# Substitutions in a minibinder against a peptidase M14 domain-containing protein

The target was the peptidase M14 carboxypeptidase A domain-containing protein from Undibacterium sp. KW1.

Target sequence, possibly a single domain of the protein: MFDSFKQYIYIQISPDRLSVKNLKSGECISEVPELAISAPPDQKILGVGAAARSSIVGKTGAVVLNPFAHPRSLVSDFTVAQQLIKAFVKRVKSSSAMAMSPIIIFHPLGNPDGGFTR

Starting binder sequence: QSAAERLANEAFPFGDDNERIIPLPVNYAAFRRVLRALREGRREEAERLIRELSRRTGRSEEEVRRELERMASHEELLEEFEEILQ

Modelled complex:
Amino acid sequence: MFDSFKQYIYIQISPDRLSVKNLKSGECISEVPELAISAPPDQKILGVGAAARSSIVGKTGAVVLNPFAHPRSLVSDFTVAQQLIKAFVKRVKSSSAMAMSPIIIFHPLGNPDGGFTR
Amino acid sequence: QSAAERLANEAFPFGDDNERIIPLPVNYAAFRRVLRALREGRREEAERLIRELSRRTGRSEEEVRRELERMASHEELLEEFEEILQ
């Protein structure tokens, strides 16, 4: 049992805010839930959160996506959501000498389109 | 399975054997009030709150009770971080 070695990550999601907090360290990131991606076919993440919009300046075909503002396609929205959440978690997750996965408390806020709360 | 559970499972679909995901409902504060009433033996209050929550969310009382049971399985952890989790 290595509970003292576990990390606890609290994630709050809304259409205009993604907040991720490491409950052990107290580190918190709270930014707009935007992911900037370069043009196809070899798409790459250019920026996340507050940096997303500035990261595409001058980059032909790059786009900024918000998976919680327009939930019209479950697969497409969840792919962007996965990448965005992973990036935010990585920014607050301390390195682990034990290679243990964190415990994630996942809390959507508000009533997102597409019946999240139903 | 609630929409919060579906999103959490799909956002973290990878097989890290030690990963634990605890999805909370959108109206977690209301669910927490029910759990507190049950824990403190206030069953009539808890039953009233369950009916109220069912009406507000459009979920059946059975679905609300199922969610309460799931949250109760994590109660020790949720109480530990109560001040932070809303």
């Amino acid at each position: 049992m290595f509970d003292s070695f576990k990390q606890y990550i609290y994630i709050q999601i809304s259409p205009d805010r993604l907040s991720v907090k490491n409950l052990k360290s107290g580190e918190c990131i709270s930014e707009v839930p935007e992911l900037a991606i370069s043009a196809p076919p070899d798409q790459k993440i250019l920026g996340v959160g507050a940096a997303a919009r500035s990261s595409i300046v001058g980059k032909t075909g790059a786009v900024v996506l918000n998976p919680f503002a327009h939930p019209r396609s479950l697969v497409s929205d969840f792919t962007v959501a996965q990448q965005l959440i992973k990036a935010f978690v990585k920014r607050v997750k301390s390195s682990s000498a034990m290679a243990m996965s964190p415990i994630i408390i996942f809390h959507p806020l508000g009533n997102p389109d597409g019946g999240f709360t139903r | 399975q609630s929409a919060a559970e579906r999103l959490a499972n799909e956002a973290f679909p990878f097989g890290d054997d030690n990963e634990r995901i605890i999805p909370l409902p959108v109206n977690y504060a209301a669910f927490r009030r029910v759990l507190r009433a049950l824990r403190e033996g206030r069953r009539e209050e808890a039953e009233r709150l369950i009916r109220e929550l069912s009406r507000r969310t459009g979920r059946s009382e059975e679905e609300v009770r199922r969610e309460l049971e799931r949250m109760a399985s994590h109660e020790e952890l949720l109480e530990e971080f109560e001040e932070i989790l809303q």

All structures and binding outcomes described here were computed predictions, not measurements.

## Trial 1

Changing Glu10 to Ala in the binder's first helix left predicted affinity about level with the starting design, which remained the baseline. Glu10 had rested against target Phe78. Alanine gave up that contact and made a backbone-mediated hydrogen bond to target Gln82. Nearby, binder Arg6 met Phe78, and binder Leu7 reached target Ala81 and Ile85, so neighboring residues may have compensated for the shorter side chain.

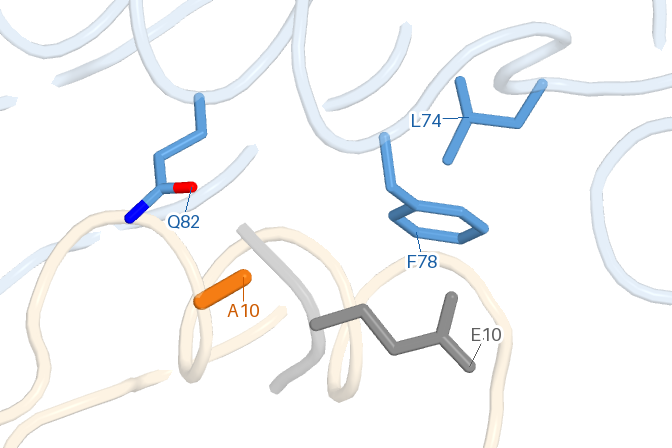
Binder Glu10 to Ala, with the old side chain in gray, the new one in orange, and target Leu74, Phe78 and Gln82 in blue. Dashes in these pictures mark polar contacts in a single prediction; the text follows the consensus of the predictions, so the two can differ.

## Trial 2

Leu77 to Tyr, in the binder's fourth helix, was computed to be favorable and became the baseline. Leucine had lain against target Tyr8, whereas tyrosine settled on Ile103 in a target strand. Binder Glu80 gained a salt bridge to target Lys6, and both hydrogen-bonded to and packed against Tyr8. Binder Leu85 lost contact with target Ile105. The benefit plausibly came from the larger ring covering a hydrophobic strand residue while Glu80 formed polar bonds nearby.

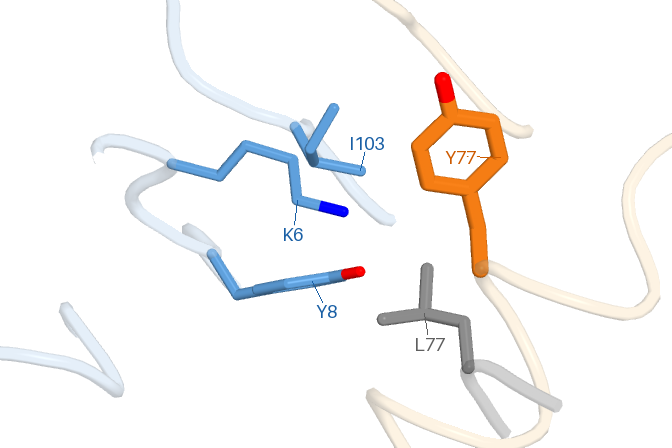
Binder Leu77 to Tyr, shown with target Lys6, Tyr8 and Ile103.

## Trial 3

Ala3 to Val, near the start of the binder's first helix, made no clear difference to the prediction and was not retained. Alanine had only grazed target Phe78, while valine packed against target Leu74. The pairing of nonpolar side chains was chemically reasonable, but the added contact was apparently too small to matter.

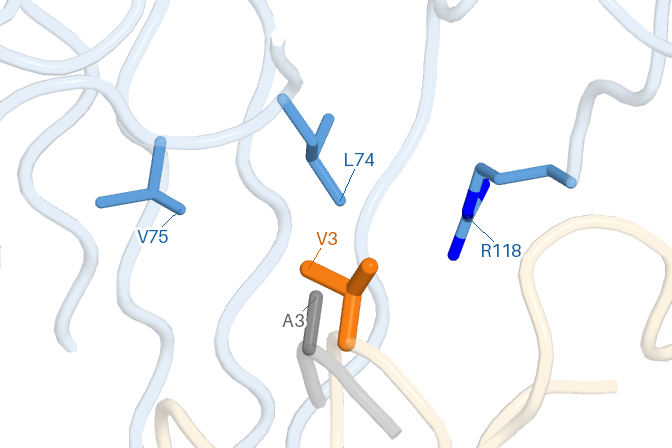
Binder Ala3 to Val, shown with target Leu74, Val75 and Arg118.

## Trial 4

Arg56 to Glu in the binder's third helix, combined with Arg59 to Lys in the following loop, left the modelled interaction essentially unchanged. Neither position had a persistent target contact before or after, which probably explains why even a charge reversal had little effect. The baseline stayed as it was.

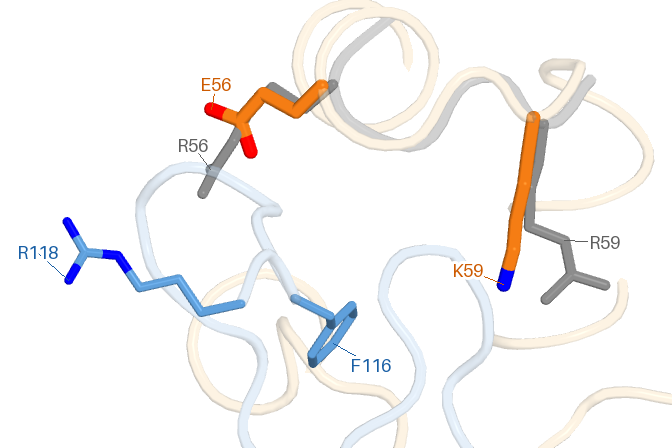
Binder Arg56 to Glu and Arg59 to Lys, shown with target Phe116 and Arg118.

## Trial 5

With binder Glu10 changed to Met, predicted affinity matched the baseline, and the substitution was dropped. Methionine reproduced both the packing on target Phe78 and the backbone-mediated hydrogen bond to target Gln82 that glutamate made in this baseline. Together with the alanine result, this suggested that the negative charge at position 10 contributed little.

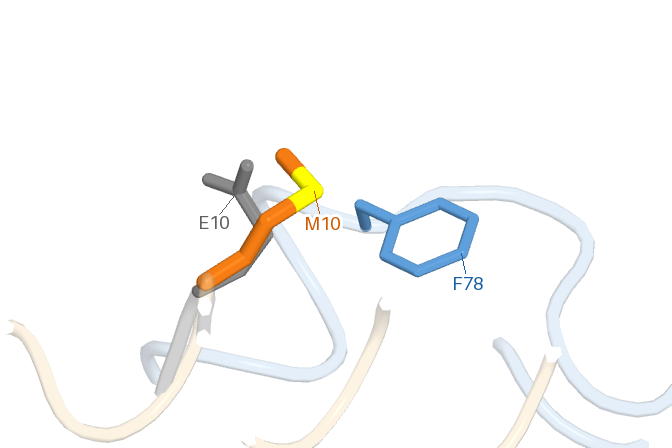
Binder Glu10 to Met, shown with target Phe78.

## Trial 6

Leu24 to Phe, in the loop after the binder's first strand, came out far behind in the prediction and was discarded. Leucine had nestled against target Ile105, Phe106 and His107, with its main chain hydrogen-bonded to that of Phe106. The phenylalanine variant could not be placed reliably on the target, so its contacts were unknown. A rigid aromatic ring may have been too bulky for a site so close to the paired backbones.

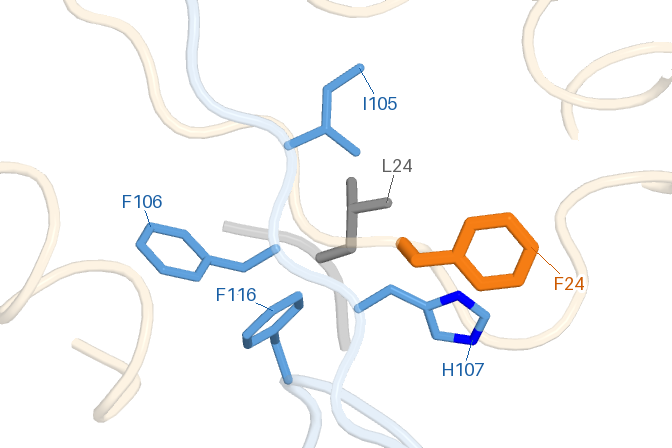
Binder Leu24 to Phe, shown with target Ile105, Phe106, His107 and Phe116.

## Trial 7

On its own, binder Arg59 to Lys was computed to be neutral and was not kept. Neither side chain engaged the target consistently from this loop. Exchanging one positive residue for another without altering any contact agreed with the result of trial 4.

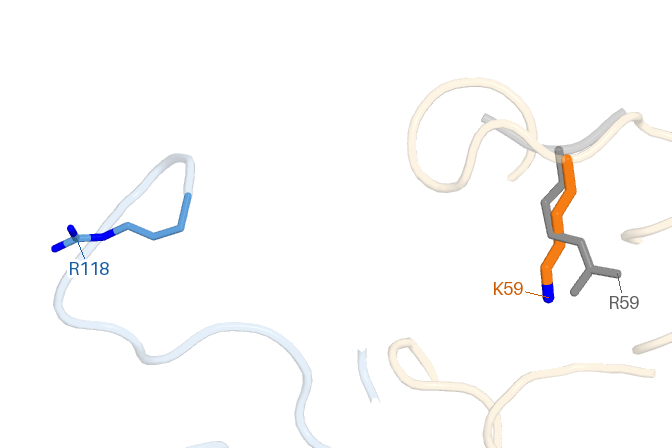
Binder Arg59 to Lys, shown with target Arg118.

## Trial 8

Ala8 to Phe in the binder's first helix and Arg20 to Lys in its first strand together came out even with the baseline, which was retained. Ala8 had touched target Phe106, and phenylalanine extended this to target Ile11, Ile85 and Ile104. Lys20, like arginine, lay on target Ile103 and kept the main-chain hydrogen bond to Ile104.

Elsewhere, binder Ala4 moved from target Pro108 to Phe106, binder Glu10 lost its contact with target Phe78, and binder Phe12 lost its contact with Phe106. The new ring therefore seemed to redistribute hydrophobic packing without a net gain.

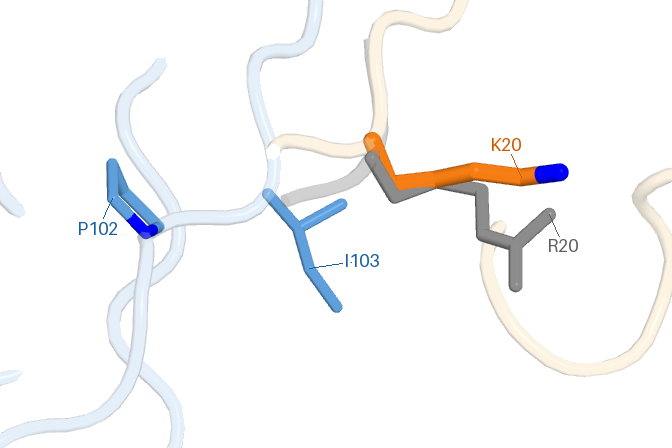
Binder Arg20 to Lys, shown with target Pro102 and Ile103.

## Trial 9

Predicted affinity held steady when binder Ser2 was changed to Pro and Leu7 to Ile, and neither was carried forward. Position 2, just ahead of the first helix, had no lasting target contact in either form. Within that helix, Leu7 had packed against target Phe68, Phe78 and Ile85, whereas isoleucine met Ile13, Leu74, Val75 and Phe106. This broad hydrophobic patch appeared to accommodate either shape.

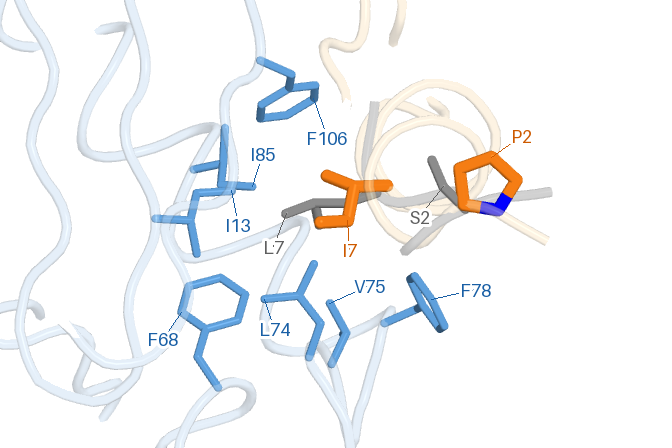
Binder Ser2 to Pro and Leu7 to Ile, shown with target Ile13, Phe68, Leu74, Val75, Phe78, Ile85 and Phe106.

## Trial 10

Ala3 to Ile in the binder's first helix, with Phe14 to Leu in the following loop, made the modelled interaction stronger, and both entered the baseline. Ile3 packed on target Leu74, replacing alanine's marginal contact with Phe78. Position 14 had no regular target contact with either residue. Binder Glu19 newly lay against target Ser101 and Ile103 and formed a main-chain hydrogen bond with Pro102, extending the backbone pairing.

Valine had also reached Leu74 without a predicted gain, so that contact alone was not an adequate explanation. The longer isoleucine may have fitted better, or Leu14 may have let the loop settle differently. The trial did not separate these possibilities.

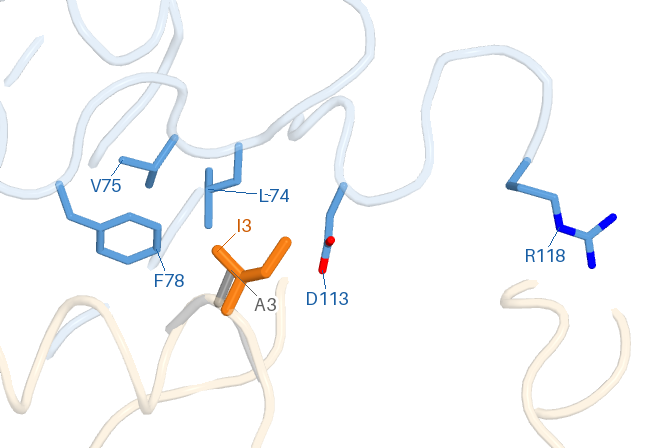
Binder Ala3 to Ile, shown with target Leu74, Val75, Phe78, Asp113 and Arg118.

## Trial 11

Glu19 to Met, just before the binder's first strand, and Phe81 to Ile, in its fourth helix, were together computed to be strongly unfavorable and were set aside. Met19 touched target Pro102 and Ile104 instead of Ser101 and Ile103, and the main-chain bond to Pro102 passed to binder Arg20. Binder Asn18 gained a backbone-mediated hydrogen bond to Ser101, and binder Ala11 met target Gln82.

Phe81 had spanned target Tyr8, Tyr10, Leu23 and Ile105, but isoleucine reached only Tyr8 and Ile105. Reduced coverage of this hydrophobic surface, the rearranged loop, or both could have caused the decline.

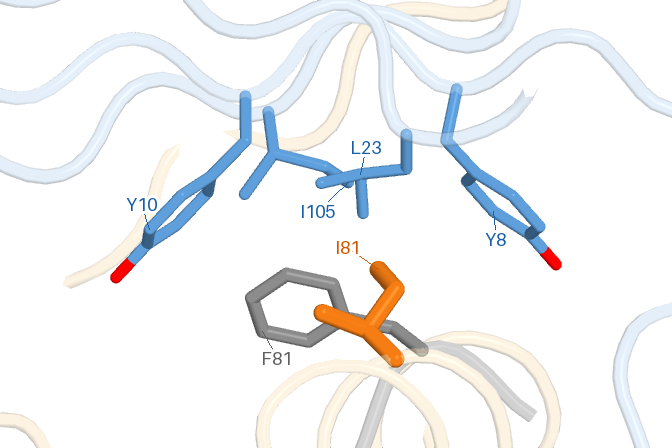
Binder Phe81 to Ile, shown with target Tyr8, Tyr10, Leu23 and Ile105.

## Trial 12

Predicted affinity was much lower with binder Glu10 changed to Leu and Tyr28 to Arg, so the baseline stood. Glu10 had contacted target Phe78 and Gln82, while Tyr28, in the second helix, had rested on target His107. No dependable binding arrangement emerged for the variant. Because position 10 had tolerated alanine and methionine, replacing the aromatic ring at 28 with a flexible, charged chain was the likelier cause, although it was not tested alone.

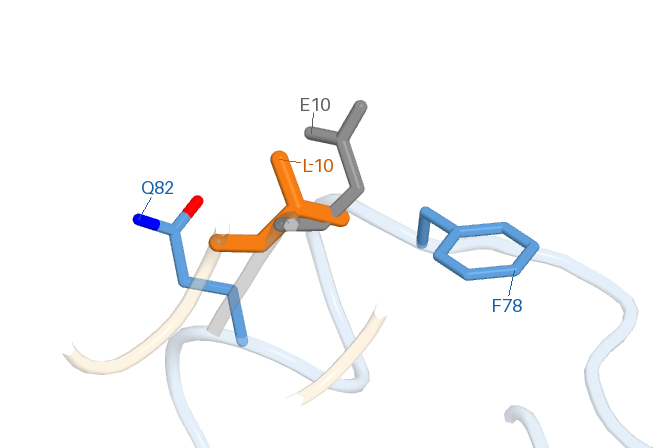
Binder Glu10 to Leu, shown with target Phe78 and Gln82.

## Trial 13

Tyr28 to Asn in the binder's second helix, paired with Thr57 to Ala in its third, weakened the modelled interaction greatly and was not adopted. Asn28 still touched target His107, and Ala57 brushed target Gly114 where threonine had made no consistent contact. Binder Ile22 shifted from target Ile105 to Ile103, and binder Glu80 lost its salt bridge to target Lys6 and its hydrogen bond to Tyr8.

A new backbone-mediated bond from binder Pro25 to His107 and packing of binder Leu78 on Ile105 did not compensate. Alongside trial 12, this suggested that the tyrosine ring helped position the binder, though a contribution from Ala57 could not be excluded.

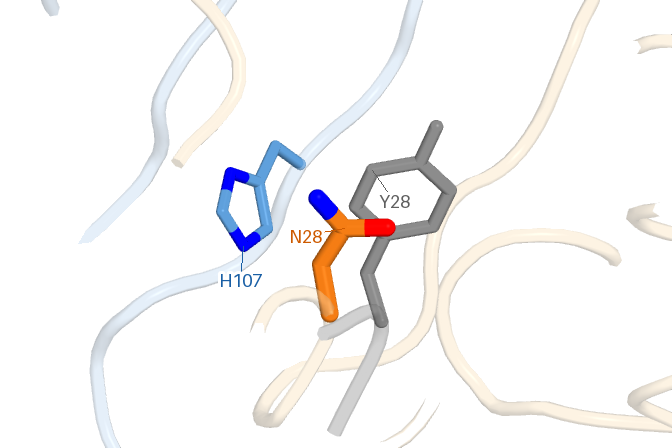
Binder Tyr28 to Asn, shown with target His107.

## Trial 14

Glu80 to Tyr, in the binder's fourth helix, came out behind in the prediction and was not kept. Tyrosine preserved packing on target Tyr8, reached target Phe2 and Ser4, and hydrogen-bonded to target Lys24. However, it gave up glutamate's salt bridge to target Lys6 and hydrogen bond to Tyr8. The carboxylate apparently suited this site better than a neutral ring, despite the ring's wider reach.

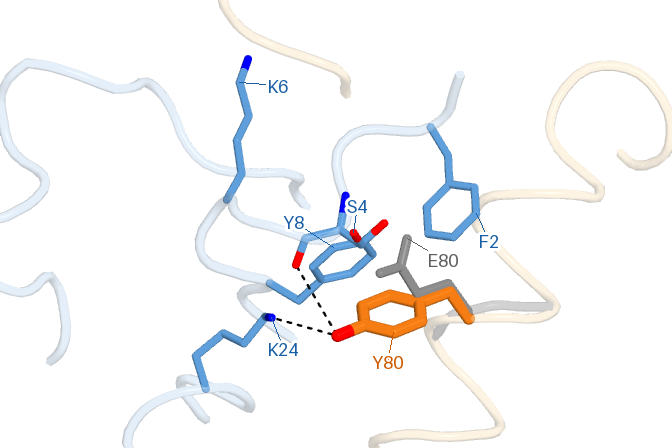
Binder Glu80 to Tyr, shown with target Phe2, Ser4, Lys6, Tyr8 and Lys24.

## Trial 15

Changing the binder's loop residue Leu24 to Gln lowered predicted affinity sharply, and leucine was retained. Leu24 had packed on target Ile105 and His107 while bonding to the main chain of Phe106. The glutamine variant yielded no trustworthy model of the complex. Since both a polar amide and a larger aromatic ring fared badly here, the site probably required leucine's combination of nonpolar character and modest size.

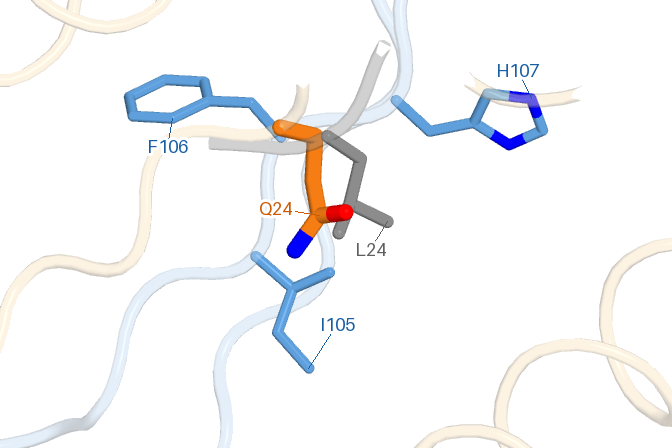
Binder Leu24 to Gln, shown with target Ile105, Phe106 and His107.

## Trial 16

Leu7 to Ile in the binder's first helix, combined with Glu80 to Pro in its fourth, fell far behind the baseline in the prediction and was discarded. Ile7 kept contact with target Val75 and Phe106 but not Phe68 or Phe78. Pro80 only skimmed target Phe2, forfeiting glutamate's interactions with target Lys6 and Tyr8. Binder Phe81 lost target Tyr10 and Ile105, and binder Glu19 lost Ile103. In exchange, binder Leu78 and Leu85 met Ile105, and binder Gln86 made a backbone-mediated hydrogen bond to Tyr10.

Ile7 had been tolerated in trial 9, on an earlier baseline, which made proline the more probable cause. Proline lacks both the charge and a backbone amide hydrogen, and may have distorted the helix.

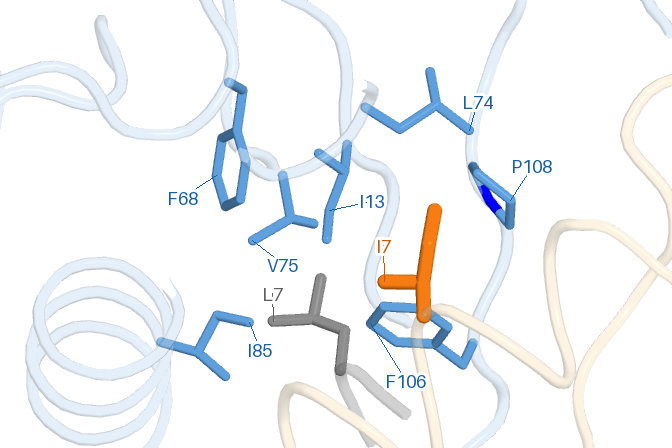
Binder Leu7 to Ile, shown with target Ile13, Phe68, Leu74, Val75, Ile85, Phe106 and Pro108.

## Trial 17

Pro13 to Gly in the loop after the binder's first helix, with Ile21 to Tyr in its first strand, was computed to be unfavorable and left the baseline in place. Glycine lost proline's faint contact with target Gln82, while Tyr21 packed on target Ile104 as isoleucine had. The binder shifted on the target: its Leu7 reached target Ala81 and its Ala29 reached target Phe116, but its Glu19 lost the main-chain bond to Pro102 and the packing on Ile103. A more flexible loop or a bulkier strand residue could each have disturbed the backbone pairing.

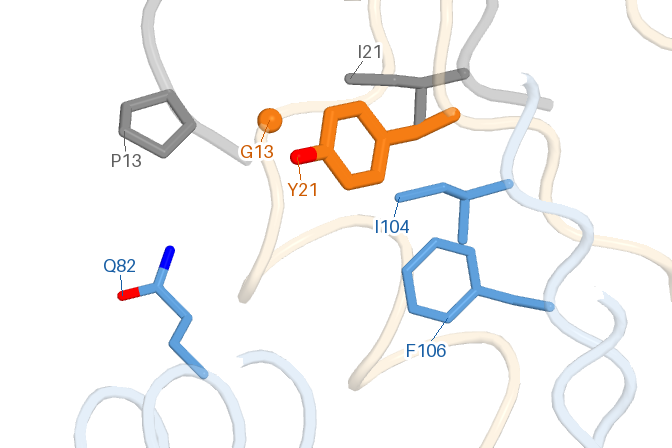
Binder Pro13 to Gly and Ile21 to Tyr, shown with target Gln82, Ile104 and Phe106.

## The final design

The best design was the baseline established in trial 10, carrying Ala3 to Ile, Phe14 to Leu and Leu77 to Tyr. Its predicted affinity was far higher than that of the starting design, and its interface was modelled with confidence.

Final binder sequence: QSIAERLANEAFPLGDDNERIIPLPVNYAAFRRVLRALREGRREEAERLIRELSRRTGRSEEEVRRELERMASHEEYLEEFEEILQ

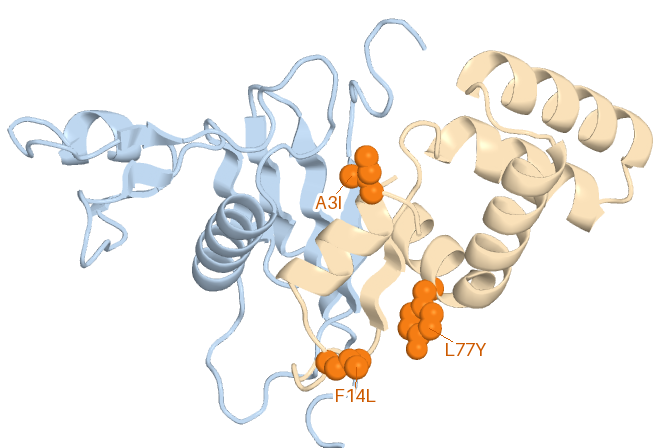
The whole final complex, with the target in pale blue, the binder in pale orange, and side chains that differ from the start as orange spheres.

## What the predictions favored

The predictions favored a binder that paired its backbone with the target's Pro102 to Phe106 segment, through binder Glu19, Arg20, Ile22 and Leu24, and covered the hydrophobic surfaces on either side. Position 24 called for a medium-sized aliphatic side chain against target Ile105 and His107. Tyr28 on His107 also appeared important, although it was only changed in combination.

On one side, the binder's first helix presented nonpolar residues, with Ile3 on target Leu74 and Leu7 among Phe68, Val75, Phe78 and Phe106. On the other, the fourth helix was best served by tyrosine at 77 against target Ile103 and an acidic residue at 80 beside Lys6 and Tyr8. Binder Phe81, supported by Ile84 and Leu85, covered target Tyr8, Tyr10, Leu23 and Ile105, and a large ring at 81 was probably preferable.

The predictions argued against phenylalanine or glutamine at binder position 24 and against removing the carboxylate at 80. With less certainty, they also disfavored losing the rings at 28 and 81, placing proline in the fourth helix, and disturbing the backbone pairing around Glu19. Alanine or methionine at 10, and the substitutions tried at 56 and 59, offered no predicted advantage.